The target was a STAS/SEC14 domain-containing protein from Corallococcus: MEHQIREWTCGAHRIRMTAPDVLHTKYTGVVGLQDAKWALRVYEEMAAKGPFYLVAEVPGSELPAESRKYLANNVRAEWMRSVVYVGSDLSQRVVGKAMSVAMLLTGHAASFDTVFVDTMAQAEAWVDAHRLDHAPRRVG

The starting binder was an antibody Fv: VH: QVQLQESGAELVRPGASVKLSCKASGYTFTNDPINWVKQRPGQGLEWIGNINLYDGETNYNQKFKDKATLTVDKSSNTAYIQLSSPTSEDSAVYYCTRILVGRAYWGQGTTLTVSA VL: DIQLTQSPALMSASPGEKVTMTCSASSSVSIRYWYQQKPRSSPKPWIYLGFMLKSGVPARFSGSGSGTSYSLTISSMEAEDAATYYCQQYYNYIWTFGGGTKLELK

Co-folded model of the target and the binder:
Amino acid sequence: MEHQIREWTCGAHRIRMTAPDVLHTKYTGVVGLQDAKWALRVYEEMAAKGPFYLVAEVPGSELPAESRKYLANNVRAEWMRSVVYVGSDLSQRVVGKAMSVAMLLTGHAASFDTVFVDTMAQAEAWVDAHRLDHAPRRVG
Amino acid sequence: QVQLQESGAELVRPGASVKLSCKASGYTFTNDPINWVKQRPGQGLEWIGNINLYDGETNYNQKFKDKATLTVDKSSNTAYIQLSSPTSEDSAVYYCTRILVGRAYWGQGTTLTVSA
Amino acid sequence: DIQLTQSPALMSASPGEKVTMTCSASSSVSIRYWYQQKPRSSPKPWIYLGFMLKSGVPARFSGSGSGTSYSLTISSMEAEDAATYYCQQYYNYIWTFGGGTKLELK
Repeated sequence: MEHQIREWTCGAHRIRMTAPDVLHTKYTGVVGLQDAKWALRVYEEMAAKGPFYLVAEVPGSELPAESRKYLANNVRAEWMRSVVYVGSDLSQRVVGKAMSVAMLLTGHAASFDTVFVDTMAQAEAWVDAHRLDHAPRRVG
Repeated sequence: QVQLQESGAELVRPGASVKLSCKASGYTFTNDPINWVKQRPGQGLEWIGNINLYDGETNYNQKFKDKATLTVDKSSNTAYIQLSSPTSEDSAVYYCTRILVGRAYWGQGTTLTVSA
Repeated sequence: DIQLTQSPALMSASPGEKVTMTCSASSSVSIRYWYQQKPRSSPKPWIYLGFMLKSGVPARFSGSGSGTSYSLTISSMEAEDAATYYCQQYYNYIWTFGGGTKLELK
């Protein structure tokens, strides 16, 4: 049947399921602890269906230490095929790399790709290429 | 870590068949194929073809389909390229490579010299 | 088959100059890699997907373009950038390289 495009909102923040294996997040302003808890619930629902791509638009957002700690402790590395940050500045890239390291230390997954791009079109190109390269090649 | 280790330099007479090897190790990726690339001295890169290490499936550049034969030894994770009836035009560096988006690995290259 | 044409085939630049080279495709494709190659060395992955710098590539490099036209730009030439640059695409397991642009230090 036709799959449903789903969208979740919390204040100025928005998450959309743009494909069965893609969450497209747009954070605007401060991602406080309650916002982080809301986002985690969406990630958990998505992860129940399998590993996914997380594409995060971050211009104009801030992830305070309390929220960083909460997400690092609760988001599981094995949920992620890849994490793609769109429009990040230098400090956001440092935080994003640190978050990926923290997730890998607390989980049991080997690794996942964390990348930084300037535009959504670049994020889509990365996801498309990554999915193709990691698709099963055997015909069974 | 992924590594591609190629066989050493070869000097052959015209017409004498030659077989170059590329051993893959650290393959934690999907079953991406091994690709072979030719580069003559002072010239550009030419794709010869590829071979899947698990099922032996091949794709060839039509230019090379009558020159090169790609094979694998699955038990040793080694890909081979055999060049039939070599001429001076086959004197070149031969690279093996594996490519995924964001991750590309090249062997060091094997120099083949076909003596006149 | 897809053909990739690189222009110019040969160019030179003084330290500090901006350098731009192009890769044109016979049909609309995604360029998968740009490579840098120095004499007696294997090609090194440099830019992928036409825009993403490989780890360790200096920030003075950038890639842009889409469809049939792609470019590699060096914002300020340095001596170590003298090399030959190749664009590459692959589609359905078939590879194509451009003919290369040799960049020399003036």

H: and L: mark the heavy and light chains, numbered sequentially rather than by an antibody scheme. Unprefixed residues are the target's.

The site centered on a helix near the target's C-terminus. CDR-L2 and L:Y48 covered Q122, W126, A129 and the strand residues V115 and V117. CDR-H3 reached from W126 to D133 and paired with D113, while L:Y93 held R137 in the following loop. All structures and outcomes here were computed, with nothing measured at the bench.

## Step 1: Three loops

Per the model, H:L100→N + L:F51→Y + L:M52→L + L:Y93→E probably lowered affinity sharply. The original residues had touched D133, Q122, the V115/V117/W126 patch and R137, respectively. The variant could not be placed reliably, and no single change could be blamed.

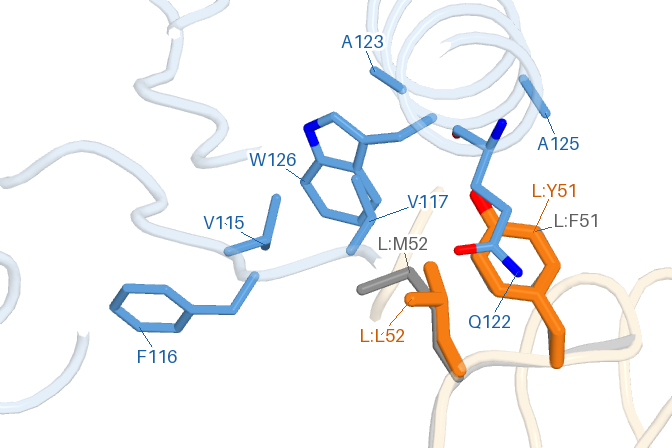
L:F51→Y + L:M52→L laid onto the earlier pose near V115, V117, Q122 and W126, with old side chains gray, new ones orange and target residues blue. The close-ups each come from a single predicted structure, whose polar contacts are dashed; the discussion ignores those that don't recur across predictions.

## Step 2: Light 51

What L:F51→L did to predicted binding was weaken it. This CDR-L2 phenylalanine had rested against Q122, and leucine left the pose uncertain. The broad ring may have covered that surface better than a small, branched side chain.

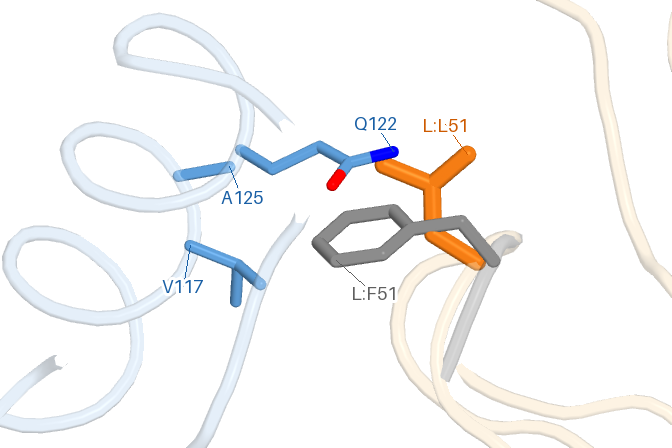
L:F51→L laid onto the earlier pose beside V117, Q122 and A125.

## Step 3: Heavy 33

With H:P33→W in place, the binder outperformed the starting design in the model and became the working design. Both residues only grazed R137, but H:E57 gained a salt bridge to it. The bulky CDR-H1 tryptophan perhaps helped indirectly, by positioning that arginine.

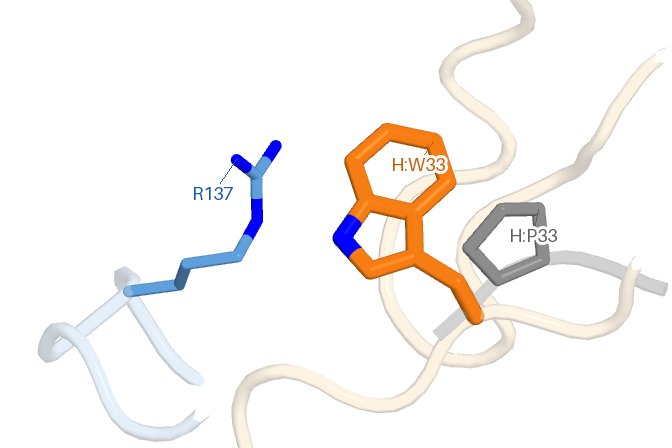
H:P33→W beside R137.

## Step 4: Charged positions

H:E57→Y + H:R103→K + L:Y90→R probably boosted affinity, per the model, and all three were kept. H:Y57 traded the R137 salt bridge for packing, and H:K103 preserved the pairing with D113. In CDR-L3, where tyrosine had made no lasting contact, L:R90 leaned on L132 and formed a salt bridge with D133. That new charge pair was a plausible contributor, though this step didn't isolate it.

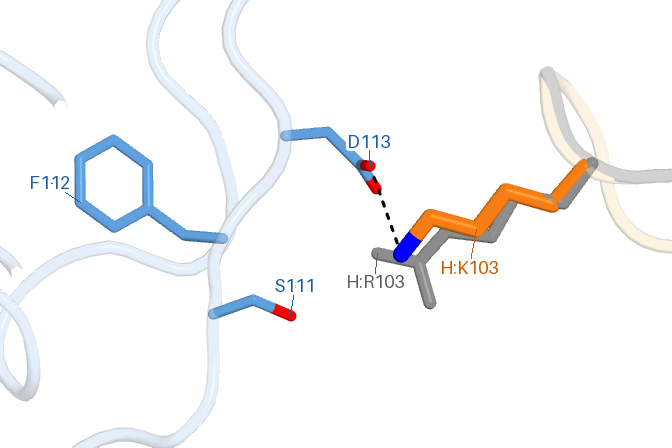
H:R103→K near S111, F112 and D113.

## Step 5: CDR-H3, L1 and L3

What H:I99→L + H:L100→I + L:S30→R + L:Y93→G did to predicted binding was strengthen it, so the set was carried forward. Heavy 99 stayed out of contact and heavy 100 let go of D133. L:R30 reached A125, which serine had not, and light 93 went from brushing R137 to brushing V139 and G140.

The pose shifted too: H:W33 moved from R137 to R138–G140, H:Y57 left R137 and H:V101 left W126. Credit could only go to the group.

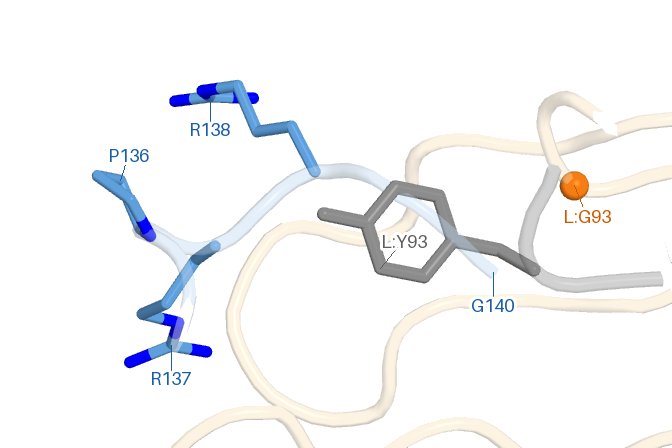
L:Y93→G near P136, R137, R138 and G140.

## Step 6: Light 95

With L:W95→Y in place, the binder roughly matched the working design in the model, and the change was not kept. Tryptophan had no stable contact and tyrosine only skimmed G140. Gains by H:V101 on W126, A129 and H130 may have offset lost contacts with D133 and V117.

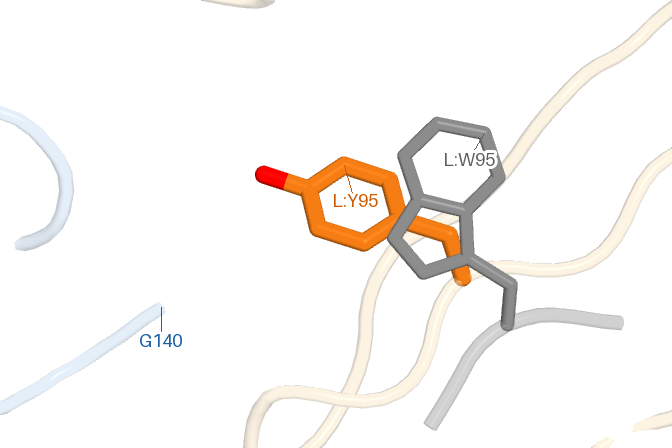
L:W95→Y beside G140.

## Step 7: Heavy 50, light 32 and 49

Per the model, H:N50→W + L:R32→G + L:L49→Y probably cut affinity severely. H:N50 had been marginal at G140, but L:R32 had formed a salt bridge with D133, and L:L49 had sat on W126 and A129. No dependable pose emerged, and either lost charge or added bulk could have been responsible.

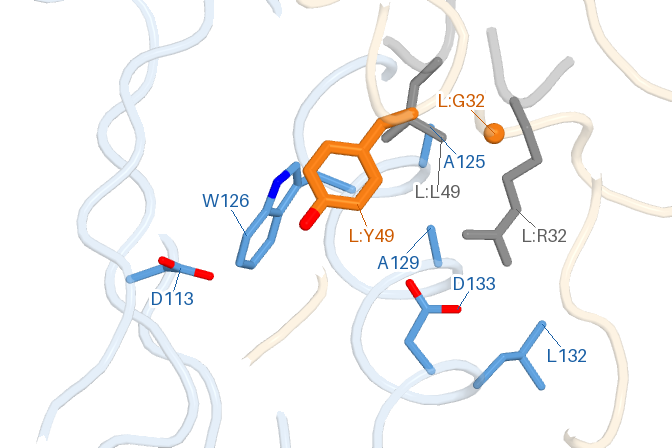
L:L49→Y + L:R32→G near W126, A129, L132 and D133.

## Step 8: Light 48

What L:Y48→P did to predicted binding was leave it about as it was, so tyrosine stayed. Proline gave up this framework residue's packing on W126 and hydrogen bond to D133. As in step 6, H:V101 picked up W126, A129 and H130, possibly compensating.

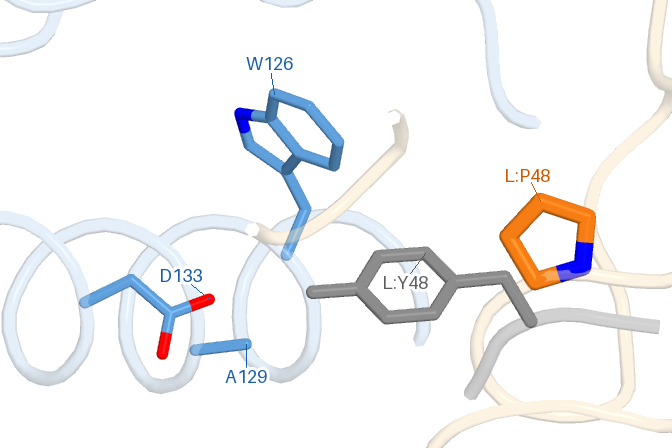
L:Y48→P near W126, A129 and D133.

## Step 9: Light 93

With L:G93→E in place, the binder was predicted to outperform the working design, and replaced it. Glycine had skimmed V139 and G140, while glutamate made no lasting contact. H:W33 left R138–G140, and H:F29 settled onto H134, A135 and P136. The benefit seemed to come from this rearrangement, though the contacts didn't explain how glutamate caused it.

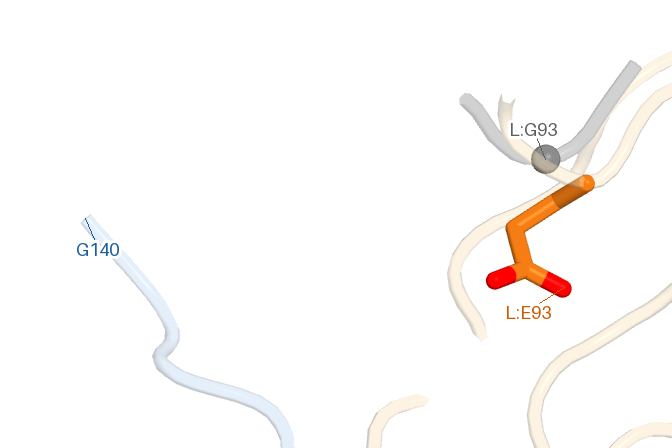
L:G93→E near G140.

## Step 10: Light 49

Per the model, L:L49→Y probably lowered affinity drastically, and it was dropped. Leucine had fitted against W126 and A129, whereas tyrosine yielded no trustworthy pose. The longer, rigid ring likely lacked room against the helix. This change alone could have accounted for step 7.

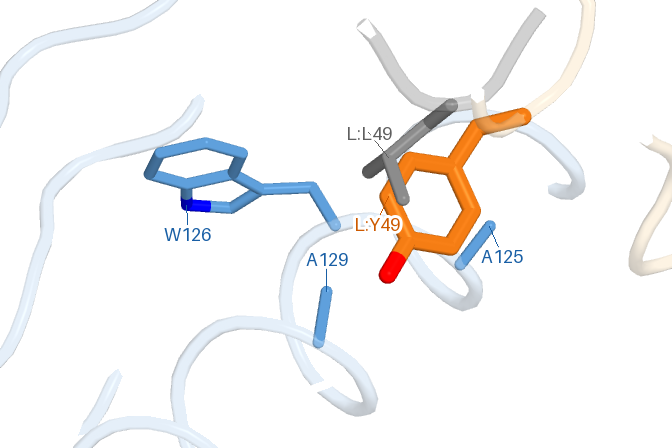
L:L49→Y beside A125, W126 and A129.

## Step 11: Light 32

What L:R32→Y did to predicted binding was weaken it. The CDR-L1 salt bridge to D133 became a neutral hydrogen bond. H:F29 also lost A135 and P136, and H:T30 lost the R137 backbone. New packing on R137, D133 and W126 apparently did not make up for that, and arginine stayed.

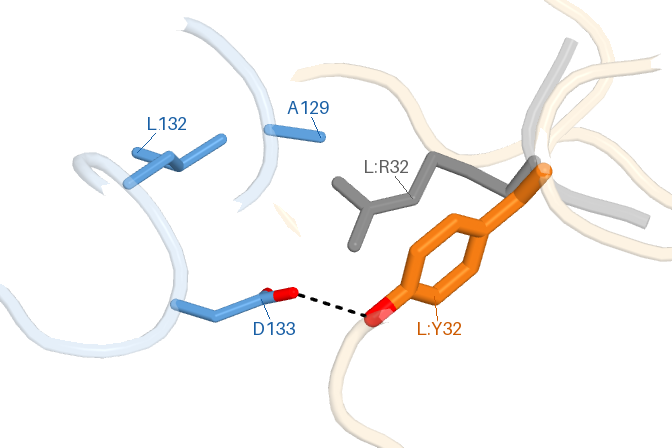
L:R32→Y near A129, L132 and D133.

## Step 12: Light 90

With L:R90→Y in place, the binder underperformed the working design in the model. This reversal again reduced a D133 salt bridge to a hydrogen bond. H:F29 came off H134–P136, although L:R32 gained A129. Together, steps 11 and 12 suggested that D133 preferred positive partners at both positions.

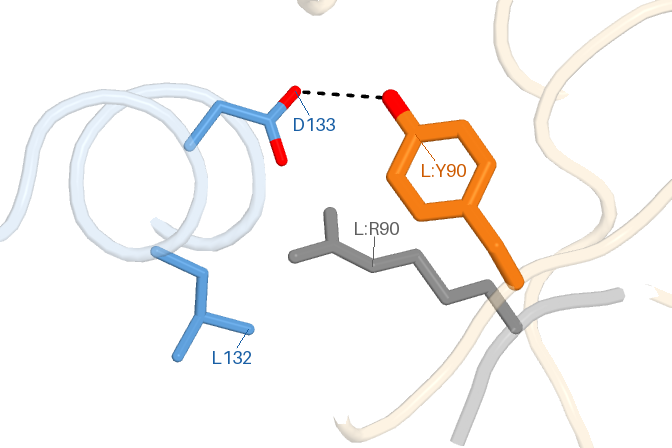
L:R90→Y beside L132 and D133.

## Step 13: Tyrosines and a serine

Per the model, H:W33→Y + L:R30→S + L:R90→Y + L:W95→Y probably reduced affinity greatly. Heavy 33 loosened on R137, light 30 lost A125, light 90 exchanged its D133 salt bridge for packing on L132, and light 95 stayed out of contact. The pose moved, bringing CDR-H3 onto the helix and H:F29 off H134–P136. The drop exceeded that of L:R90→Y alone, so the other changes likely added to it.

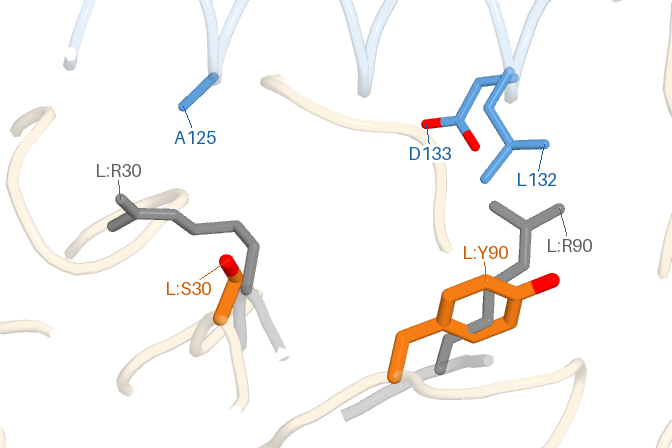
L:R90→Y + L:R30→S near A125, L132 and D133.

## Step 14: Heavy 31 and CDR-L2

What H:N31→Y + L:Y48→F + L:L49→I + L:F51→R did to predicted binding was weaken it badly, leaving no reliable pose. H:N31 had hydrogen-bonded to the backbone of L132 and A135, a job suited to a small amide. The light-chain trio had covered W126, A129, V117 and Q122. Putting a charge by V117 may have hurt, but the effects couldn't be separated.

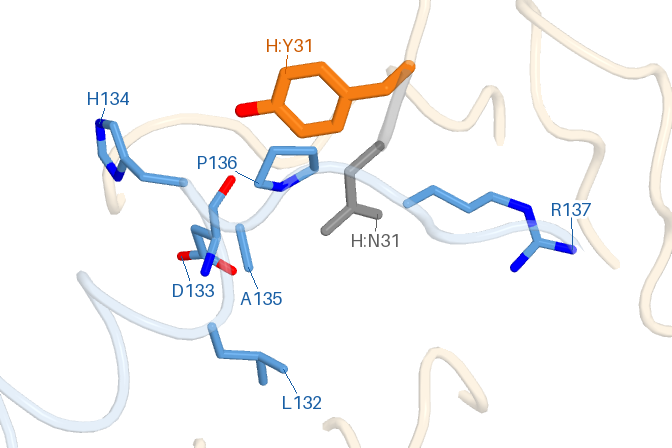
H:N31→Y laid onto the earlier pose along L132–R137.

## Step 15: Around D133 and R137

With H:W33→F + H:G102→Y + L:R32→E + L:Y48→F in place, the binder fell far below the working design in the model, and its pose was unresolved. H:W33 had lain against R137 and L:Y48 against W126, while the H:G102 backbone and L:R32 had both held D133. Repulsion between glutamate and D133, or crowding at heavy 102, were plausible causes, neither tested alone.

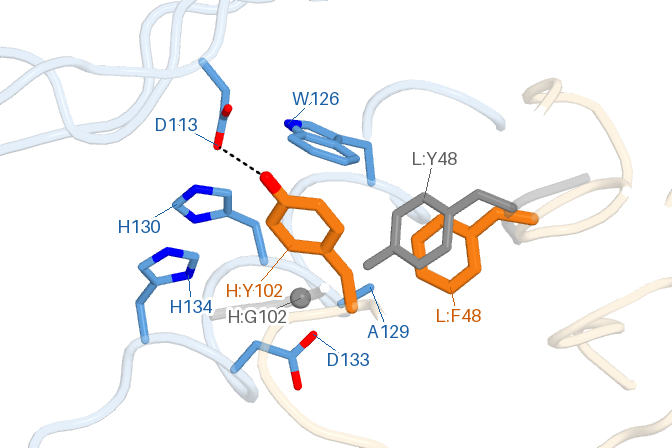
H:G102→Y + L:Y48→F near W126, A129, H130 and D133.

## What the predictions favored

The best design came from step 9, with a confidently modelled interface and far better predicted binding than the start: VH: QVQLQESGAELVRPGASVKLSCKASGYTFTNDWINWVKQRPGQGLEWIGNINLYDGYTNYNQKFKDKATLTVDKSSNTAYIQLSSPTSEDSAVYYCTRLIVGKAYWGQGTTLTVSA VL: DIQLTQSPALMSASPGEKVTMTCSASSSVRIRYWYQQKPRSSPKPWIYLGFMLKSGVPARFSGSGSGTSYSLTISSMEAEDAATYYCQQRYNEIWTFGGGTKLELK

It carried H:P33→W + H:E57→Y + H:I99→L + H:L100→I + H:R103→K + L:S30→R + L:Y90→R + L:Y93→E.

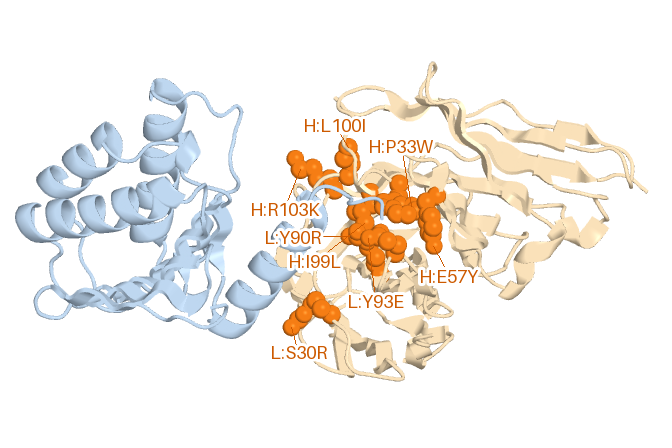
The whole final complex, with the target pale blue, the binder pale orange and side chains that differ from the start as orange spheres.

The predictions favored three features. The first was hydrophobic cover of the helix and strand: leucine at light 49 on W126 and A129, phenylalanine at light 51 on V117 and Q122, and, less directly tested, L:M52 on V115 and W126. The second was positive charge at D133, from L:R32 and L:R90, alongside the H:G102 backbone.

The third was a grip on H134–R137. H:F29 supplied packing, H:T30 and H:N31 made backbone hydrogen bonds, and H:W33, H:Y57 and the acidic H:D55 surrounded R137. Glutamate beat glycine at light 93, apparently indirectly.

Light 48 and 95 each tolerated a substitution. The changes to avoid, by these predictions, were tyrosine at light 49, leucine at light 51 and trading either arginine at D133 for a neutral hydrogen-bond donor.